# Reworking a 63-residue minibinder against a Kribbella N-acetyltransferase

The target was an N-acetyltransferase from Kribbella, a genus of soil bacteria, and the sequence shown may be only one domain of it. Enzymes of this kind move an acetyl group from acetyl-CoA onto an amine.

Target sequence: MLIDPRPSDDPALTLLLDLALKELFTRYPDSPSTHWVDPATSFLVALDDGDGLGCIGLMPVHDGVGEIKRMFVHENHRGQGIARRLVASVEAVARHRGATSLRLATGTRQPEAVALYESLGYRAISPYGKYVHDPLARCYAKRLT

Starting binder sequence: MLTRRQFRYYARRARRISRRFLRKQGLDPSQFRVTLDDDGIVKVTDKAGEGSVPILAFKLPLP

The two are predicted to dock like this:
């Protein structure tokens, strides 16, 4: 398994993110939320023999703060530590780009994501940005230094 | 399932919402494609890259 940067039009990445959005809308069928990523978001993909196993996005670092977006592991490859490796890899990229902290938002209907991030040293924080008005959002952050 | 007339109505609504959002981000809406599927999922992608990651996605409530 290799974790490599991929462009936003990579076929493995776009397939994974299509699956991620379908799962997200299944978990939150009535949510009015919009799911935005900055066009300058960079992506890492976990690959095995050309098959996309999972992905993670990093939004542009601003004032030392990076933000994780679009973390997803294909359902057939869960429980194998792929998500932990993706998060570790994106933390290294964020540090290289000058981030001193990473933050993210997940939701009340994603307890497996909450458990993962807490196990990696992320702590709950007050909602930020648009998540201030989203009662289903749960925000987390980790200091990288 | 939507009729053809219903699909055209909701597709126009999806485009209107998406273009307004893009302008708020300082982006030019003419550079993006807006699609709507049968489940009411709207995706906004860069026209320059076929199959690009959607920069915006949301769900319209369909009848």
């Amino acid at each position: 398994m290799l974790i490599d940067p991929r462009p936003s039009d990579d076929p493995a990445l776009t397939l994974l993110l299509d699956l991620a959005l379908k799962e997200l809308f299944t978990r939150y069928p009535d949510s009015p939320s919009t799911h935005w990523v900055d066009p300058a978001t960079s992506f890492l993909v976990a690959l095995d023999d050309g098959d996309g196993l999972g992905c993670i996005g990093l939004m542009p670092v601003h004032d030392g703060v990076g933000e994780i977006k679009r973390m997803f592991v294909h359902e057939n490859h869960r429980g194998q530590g792929i998500a932990r490796r993706l998060v570790a890899s994106v933390e290294a990229v964020a540090r290289h780009r000058g981030a001193t902290s990473l933050r993210l938002a997940t939701g009340t209907r994603q307890p497996e994501a909450v458990a993962l991030y807490e196990s990696l040293g992320y702590r709950a924080i007050s909602p930020y940005g648009k998540y201030v008005h989203d009662p289903l959002a749960r925000c987390y952050a980790k200091r990288l230094t | 399932m939507l009729t053809r007339r219903q699909f055209r109505y909701y597709a126009r609504r999806a485009r209107r919402i998406s273009r307004r959002f893009l302008r708020k981000q300082g982006l030019d809406p003419s550079q993006f494609r807006v699609t709507l599927d049968d489940d009411g999922i709207v995706k906004v992608t860069d026209k320059a890259g076929e199959g690009s990651v959607p920069i915006l996605a949301f769900k319209l409530p369909l009848p």

The site combined a helix carrying Leu13, Leu17, Asp18, Leu21 and Phe25 with an exposed strand running through His35, Trp36 and Val37. Loop residues Ser8, Thr34 and Pro39 lay at its edges. The surface was therefore largely hydrophobic, with an acidic spot at Asp18. The binder met it with its third strand (residues 55 to 59), one face of its first helix, and nearby loops.

Every structure here is a model, and every effect on binding is a computed estimate that no experiment has tested. Each variant was built on the current lead, which at first was the starting design.

## 1. p.Val53Pro, p.Pro54Arg, p.Ile55Val

Binder Val53, in a loop, sat against target Ser8, Leu13, Leu17 and Phe43 and shared a backbone hydrogen bond with Ser8. Pro54 made only marginal contact. Ile55, on strand 3, covered Trp36 and Pro39 and paired with Val37 through its backbone. The variant was predicted to diminish binding, so the lead stayed. No reliable pose came out. Proline has no backbone NH to offer, which may have cost the pairing with Ser8.

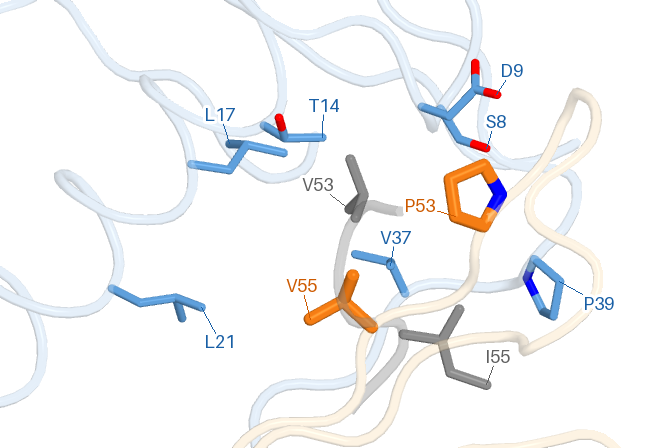
Close-up of p.Val53Pro and p.Ile55Val laid onto the earlier design's pose, with old side chains gray, new ones orange, and target residues including Ser8, Leu17, Val37 and Pro39 blue. Here and below, any dashes link polar atoms that lie close in one sampled model; the text counts only contacts that most of the models share.

## 2. p.Ile55Met, p.Leu56Ser, p.Lys59Glu

All three residues were on strand 3. Ile55 covered Trp36 and Pro39, Leu56 touched Thr34, and Lys59 lay along the ring of Phe25. By the model, this variant was much less likely to bind, and it was dropped. Its placement was too uncertain to read contacts from. Serine gives up hydrophobic surface and glutamate reverses a charge, so either could have contributed.

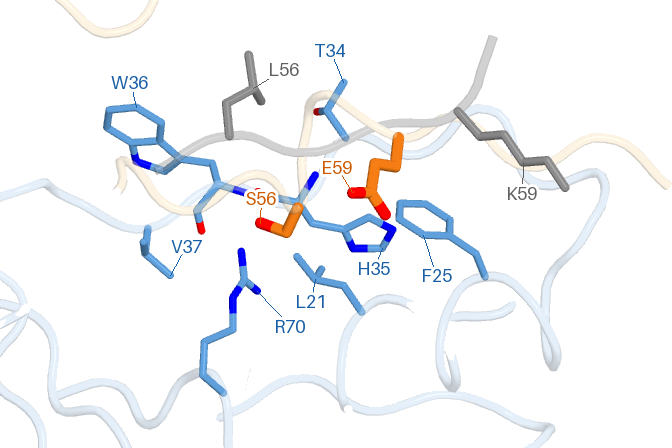
Close-up of p.Lys59Glu and p.Leu56Ser laid onto the earlier design's pose, near target Phe25, Thr34 and Trp36.

## 3. p.Lys43His, p.Ile55Leu, p.Phe58Trp

Lys43, on strand 2, formed a salt bridge with target Asp18. Ile55 held its place over Trp36 and Pro39, and Phe58 rested on Thr34. Together the mutations were predicted to diminish binding severely, and the lead was unchanged. The model could not settle the complex. Histidine is often uncharged near neutral pH, so a weaker attraction to Asp18 is one plausible cause.

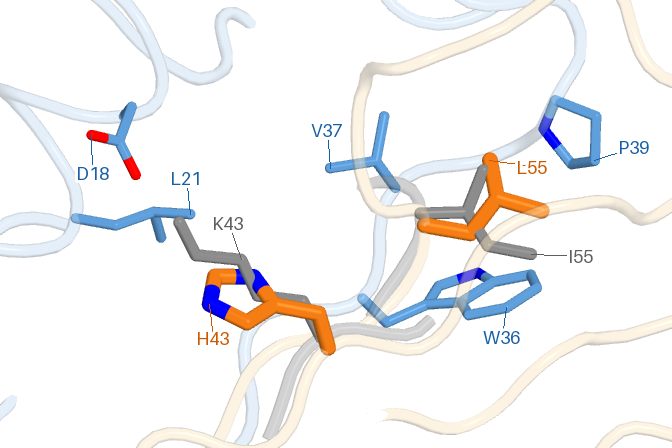
Close-up of p.Ile55Leu and p.Lys43His, near target Asp18, Trp36 and Pro39.

## 4. p.Phe21Pro, p.Gly51Leu, p.Ala57Asn

Phe21, on the binder's helix, leaned on Trp36. Gly51, in a loop, only grazed Ser8, Asp9 and Thr14. Ala57 fitted against Leu21 and Phe25, with its backbone bonded to His35. A large predicted loss of binding followed, and none of the mutations was kept. No trustworthy pose was available. Proline tends to disrupt helices, which may have disturbed the binder itself.

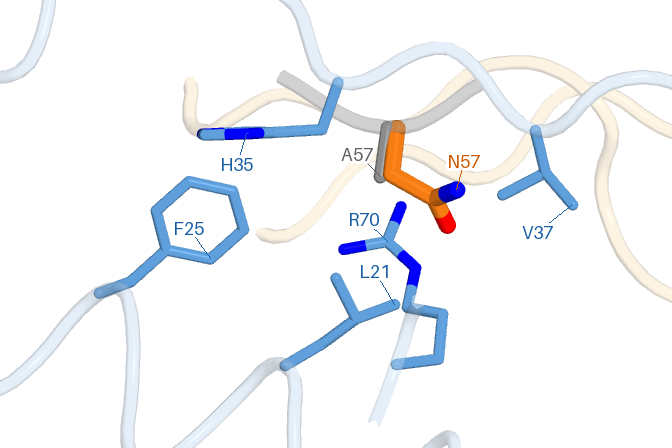
Close-up of p.Ala57Asn, near target Leu21, Phe25 and His35.

## 5. p.Glu50Asp, p.Ala57Arg, p.Phe58Lys

Glu50 had slight contact with Asp9. Ala57 faced Leu21 and Phe25, while its neighbor Phe58 covered Thr34. The model rated this variant far less likely to bind than the current lead, which stood. The new contacts could not be assigned with confidence. Two long, charged side chains replaced hydrophobic ones on strand 3, a poor match for a largely hydrophobic surface.

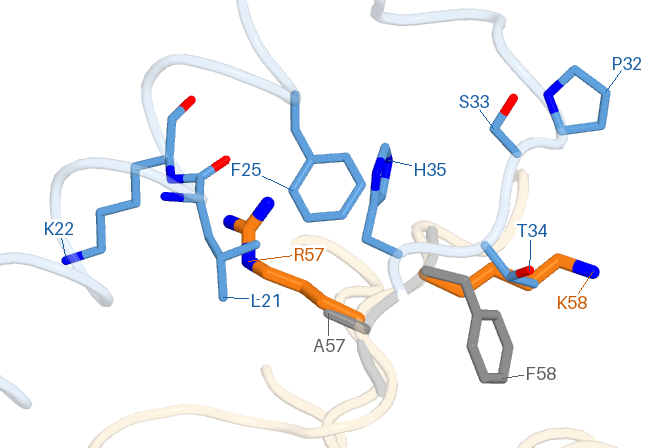
Close-up of p.Ala57Arg and p.Phe58Lys laid onto the earlier design's pose, near target Leu21, Phe25 and Thr34.

## 6. p.Phe21Trp, p.Pro54Ser, p.Ile55Thr

Phe21 touched Trp36 from the helix, Pro54 brushed Leu21, Val37 and Arg70, and Ile55 covered Trp36 and Pro39. The combination was predicted to diminish binding, and the lead carried on unaltered. Its pose was unresolved. Threonine is more polar than isoleucine, so it may have suited Trp36 and Pro39 less well, though the other mutations could also be responsible.

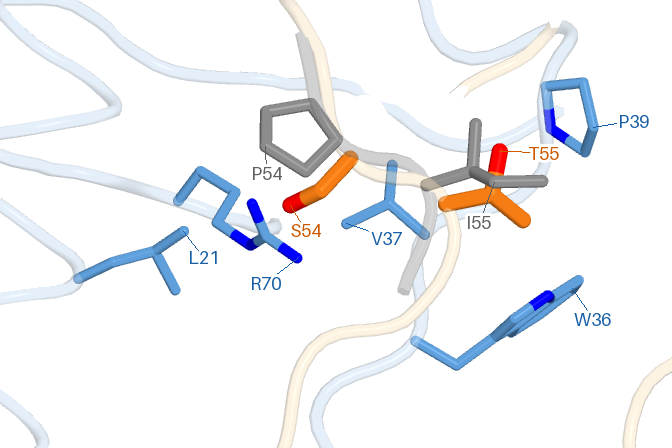
Close-up of p.Ile55Thr and p.Pro54Ser, near target Trp36, Val37 and Pro39.

## 7. p.Phe58Met

This was a single mutation on strand 3, where the ring of Phe58 lay against target Thr34. The variant was less likely to bind, by the model, and Phe58 was retained. With nothing else changed, the predicted loss belongs to this position. The modelled complex was too uncertain to show where methionine went. It is hydrophobic but flexible and has no ring, so the flat, rigid shape of phenylalanine may matter here.

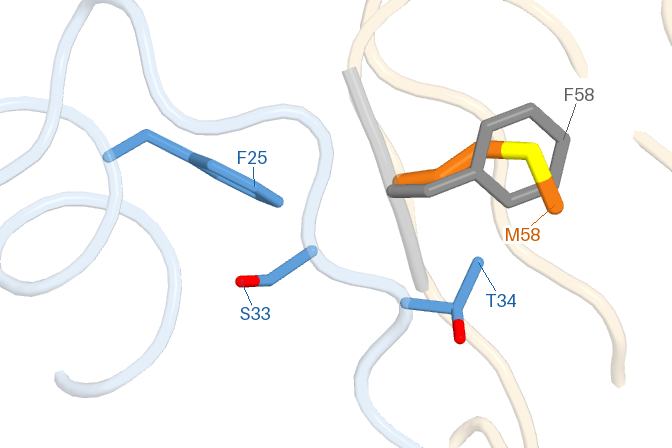
Close-up of p.Phe58Met, near target Phe25, Ser33 and Thr34.

## 8. p.Ile41Met, p.Ile55Leu, p.Leu56Ala

Ile41, on strand 2, touched Phe25. Ile55 covered Trp36 and Pro39, and Leu56 met Thr34. Predicted binding was diminished, so the lead kept its original residues. Again the pose gave no dependable contacts. Alanine is much smaller than leucine and probably left less surface against Thr34, but the three effects cannot be separated.

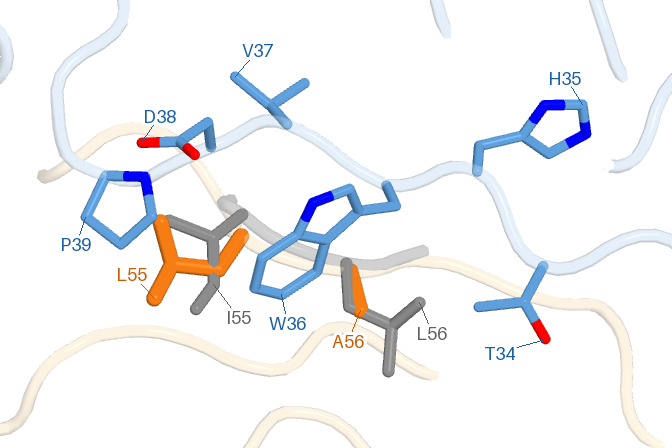
Close-up of p.Ile55Leu and p.Leu56Ala, near target Thr34, Trp36 and Pro39.

## 9. p.Ile41Leu, p.Ala57Gly, p.Phe58Ile

Ile41 and Ala57 both met the ring of Phe25, with Ala57 also reaching Leu21, while Phe58 sat on Thr34. The model predicted diminished binding, and the lead was not replaced. It did not commit to a pose. Glycine has no side chain and loosens a backbone, which may have weakened the strand where Ala57 paired with His35.

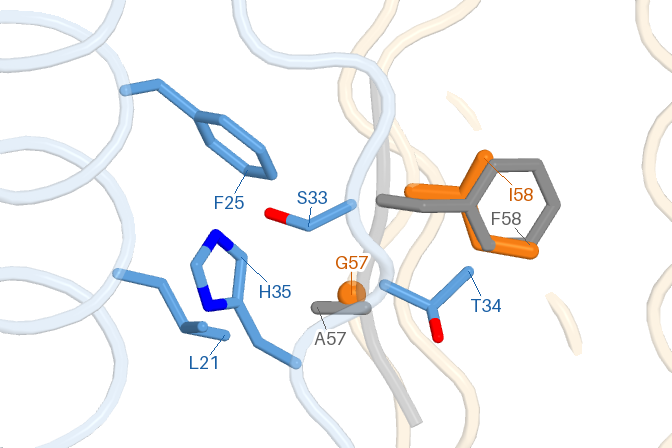
Close-up of p.Ala57Gly and p.Phe58Ile, near target Leu21, Phe25 and Thr34.

## 10. p.Phe21Leu, p.Gln25Ile, p.Leu56Met

Phe21 and Gln25, both on the helix, touched Trp36, and Leu56 touched Thr34. This variant was predicted to bind far less well, and the lead held. Contacts could not be read from the uncertain model. All three newcomers were hydrophobic, so a simple loss of hydrophobicity does not explain the result, and the cause stays open.

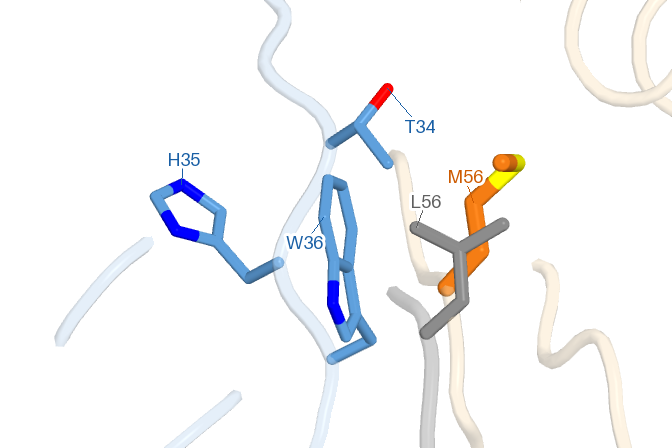
Close-up of p.Leu56Met, near target Thr34, His35 and Trp36.

## 11. p.Lys59Ile

Lys59, near the end of strand 3, ran along the ring of target Phe25. Changed alone to isoleucine, it was predicted to diminish binding, and the lysine stayed in the lead. No firm pose showed what isoleucine did. It could still offer hydrophobic surface to Phe25, so the loss of positive charge or of length is the likelier explanation.

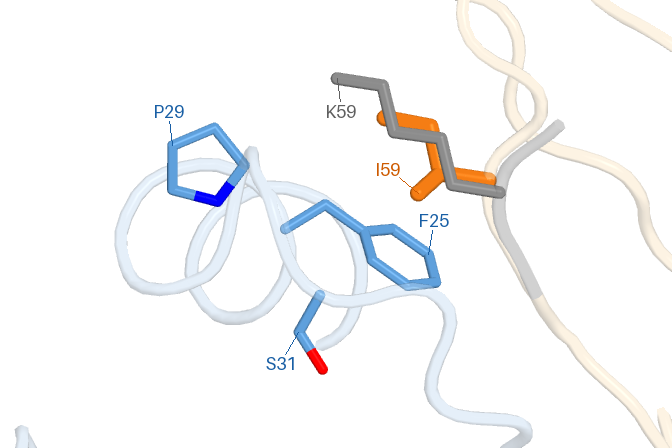
Close-up of p.Lys59Ile, near target Phe25, Pro29 and Ser31.

## 12. p.Leu27Val, p.Val53Ala, p.Ala57Leu

Leu27, in the loop after the helix, touched Trp36 and Pro39. Val53 filled the space among Ser8, Leu13, Leu17 and Phe43, and Ala57 faced Leu21 and Phe25. The variant was less likely to bind, by the model, and was set aside without a settled pose. Alanine at 53 offers less hydrophobic surface to that group, one possible contributor among three.

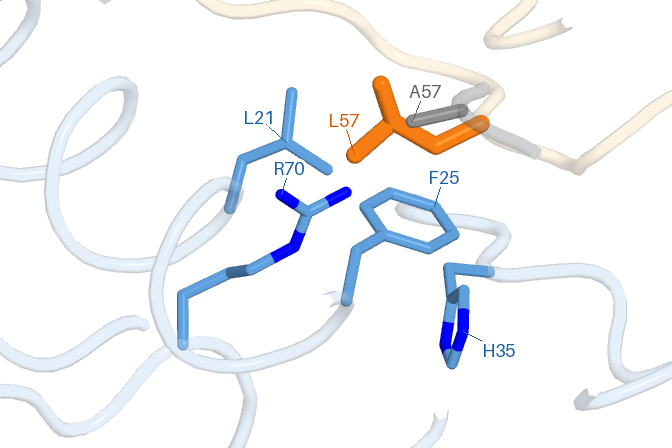
Close-up of p.Ala57Leu, near target Leu21, Phe25 and His35.

## 13. p.Ile41Val, p.Lys43Tyr, p.Ala57Phe

Ile41 touched Phe25, Lys43 held its salt bridge with Asp18, and Ala57 sat close to Leu21 and Phe25. Predicted binding fell heavily, leaving the lead as it was. The model offered no dependable arrangement. Tyrosine carries no positive charge to pair with Asp18, which could account for part of the loss.

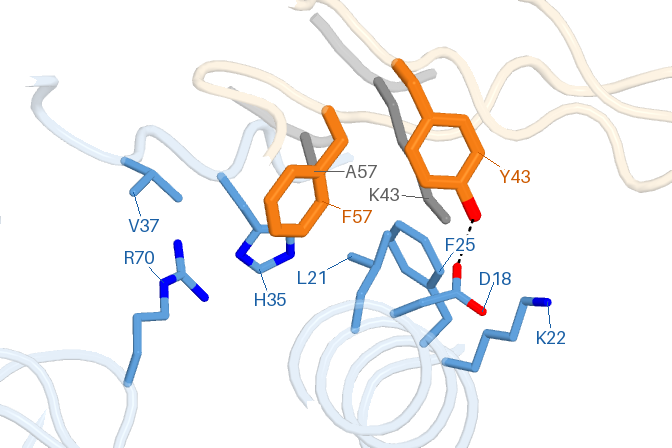
Close-up of p.Ala57Phe and p.Lys43Tyr, near target Asp18, Leu21 and Phe25.

## 14. p.Phe21Glu, p.Gln25His, p.Ile55Val

Phe21 and Gln25 touched Trp36 from the helix, and Ile55 covered Trp36 and Pro39 while pairing with Val37. This variant was predicted to boost binding and became the current lead. Glu21 now made a hydrogen bond to Thr34, His25 stayed on Trp36, and Val55 kept all of Ile55's contacts. Ile41 gained Lys22 of the target, while Ala57 lost Phe25. Glutamate's polarity probably suits Thr34, but the mutations were not tested apart.

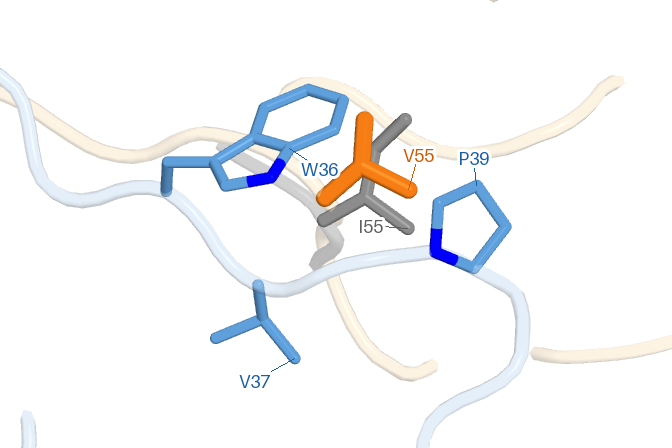
Close-up of p.Ile55Val, near target Trp36, Val37 and Pro39.

## 15. p.Gly49Asn

Gly49, in the loop before strand 3, had no steady contact with the target. Replacing it with asparagine was predicted to boost binding, and the variant took over as lead. Asn49 now rested against Asp9, and the binder's Ser52 met Ser8 and Asp9, although Ile41 let go of Lys22. A polar side chain where there had been none likely helped, and here the predicted gain belongs to one mutation.

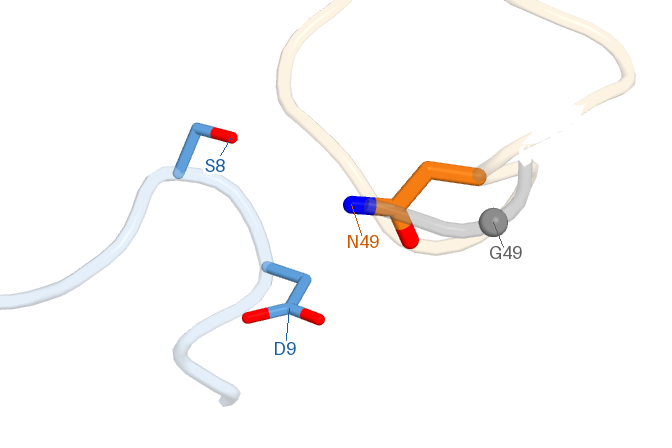
Close-up of p.Gly49Asn, near target Ser8 and Asp9.

## 16. p.His25Asp

His25, on the helix, lay against target Trp36. Its change to aspartate was predicted to diminish binding severely, so histidine stayed. Asp25 turned to His35 and formed a hydrogen bond there. Leu27 also lost Trp36, and Val53 traded Ser8 for Thr14 and Val37. The new hydrogen bond evidently did not compensate in the model, perhaps because a small, charged side chain is a poor partner for tryptophan.

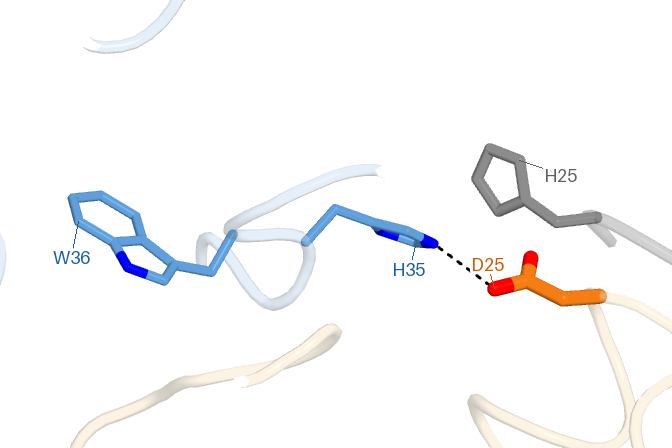
Close-up of p.His25Asp, near target His35 and Trp36.

## 17. p.His25Ile, p.Ile41Val, p.Phe58Leu

His25 covered Trp36, Ile41 touched Phe25, and Phe58 sat on Thr34. The model judged the trio much less likely to bind, and the lead was kept. Ile25 moved to His35, Val41 stayed on Phe25, and Leu58 shifted to Ser33. Glu21 lost Thr34, and Leu27 lost Trp36. Neither Ile25 nor Leu58 has an aromatic ring, which may explain part of the drop.

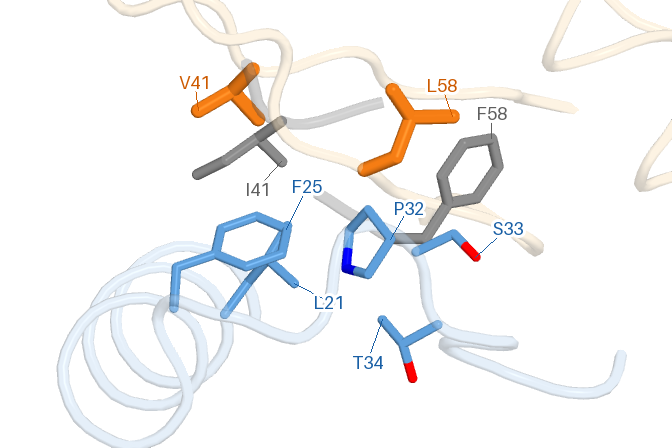
Close-up of p.Phe58Leu and p.Ile41Val, near target Phe25, Ser33 and Thr34.

## 18. p.Lys24Glu, p.Leu27Tyr, p.Phe32Tyr

Lys24, on the helix, and Phe32, on strand 1, had no steady target contact. Leu27 touched Trp36. Together the changes were predicted to boost binding, and this variant became the lead. Tyr27 met Trp36, Asp38 and Pro39 and hydrogen-bonded to Asp38. Glu24 still touched nothing steadily, and Tyr32 only skimmed Pro39. Glu21 gained a salt bridge with Lys130, and Leu22 reached Trp36. Tyrosine's ring and hydroxyl plausibly suit this mixed spot.

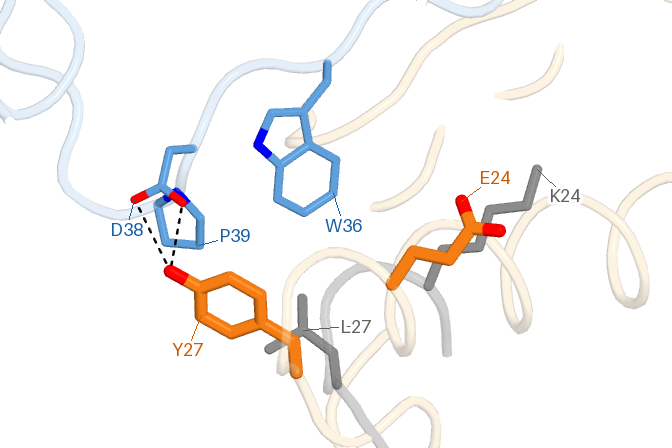
Close-up of p.Leu27Tyr and p.Lys24Glu, near target Trp36, Asp38 and Pro39.

## 19. p.Tyr27Asn, p.Val53Leu, p.Lys59Arg

Tyr27 held Trp36, Asp38 and Pro39, Val53 filled its pocket beside Leu13 and Leu17, and Lys59 lay on Phe25. A steep loss of binding was predicted, and the lead stood. Asn27 had little left but a light touch on Trp36. Leu53 kept its contacts and added Thr14, while Arg59 added Pro29, including a hydrogen bond to its backbone. Glu21 lost Lys130 and Asn49 lost Asp9. Asparagine's small, ringless side chain may be part of the reason.

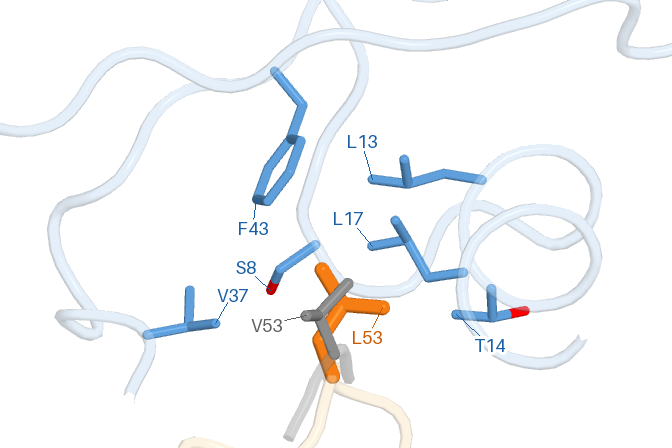
Close-up of p.Val53Leu, near target Ser8, Leu13, Leu17 and Phe43.

## The strongest design

The best prediction belonged to the lead from variant 18, which combined p.Phe21Glu, p.Lys24Glu, p.Gln25His, p.Leu27Tyr, p.Phe32Tyr, p.Gly49Asn and p.Ile55Val. It was predicted to bind far better than the starting design, with a confidently modelled interface.

Final binder sequence: MLTRRQFRYYARRARRISRRELREHGYDPSQYRVTLDDDGIVKVTDKANEGSVPVLAFKLPLP

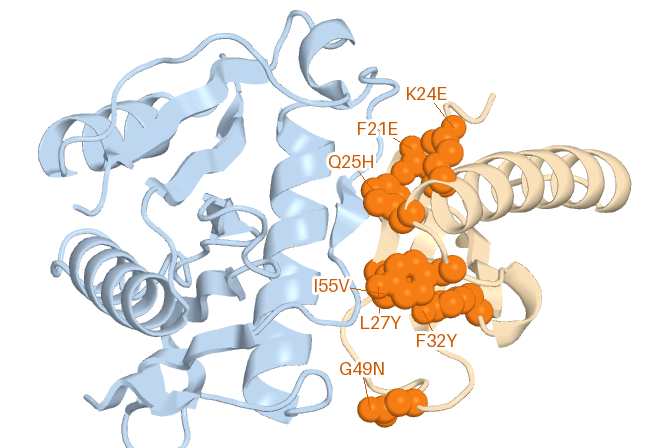
The whole final complex, with the target pale blue, the binder pale orange, and side chains that differ from the start shown as orange spheres.

## What this target wants from a binder

The predictions favor an aromatic side chain over Trp36. Histidine at 25 did well, and aspartate alone there was costly. Tyrosine at 27 also appeared in a favored variant, reaching Asp38 and Pro39, though it was never tested by itself.

At the edges, polar groups seem useful. Asparagine at 49, beside Asp9, has the clearest support because it was tested alone. Glutamate at 21 can meet Thr34 and Lys130, but it arrived with other changes.

Strand 3 is best left mostly alone. Phenylalanine at 58 and lysine at 59 each lost predicted binding when replaced singly, by methionine and isoleucine. Valine is acceptable at 55, at least in the company it kept in variant 14. Every change at Ala57 or Leu56 came in a disfavored combination, so keeping a small residue at 57 and leucine at 56 is the cautious choice.

The same caution covers Ile41 against Phe25, Lys43 opposite Asp18, and Val53 among Leu13, Leu17 and Phe43. No replacement there was favored, but none was tested alone. The things to avoid are a small acidic residue facing Trp36 and, more tentatively, charge or extra bulk at position 57 and loss of the positive charge at 43.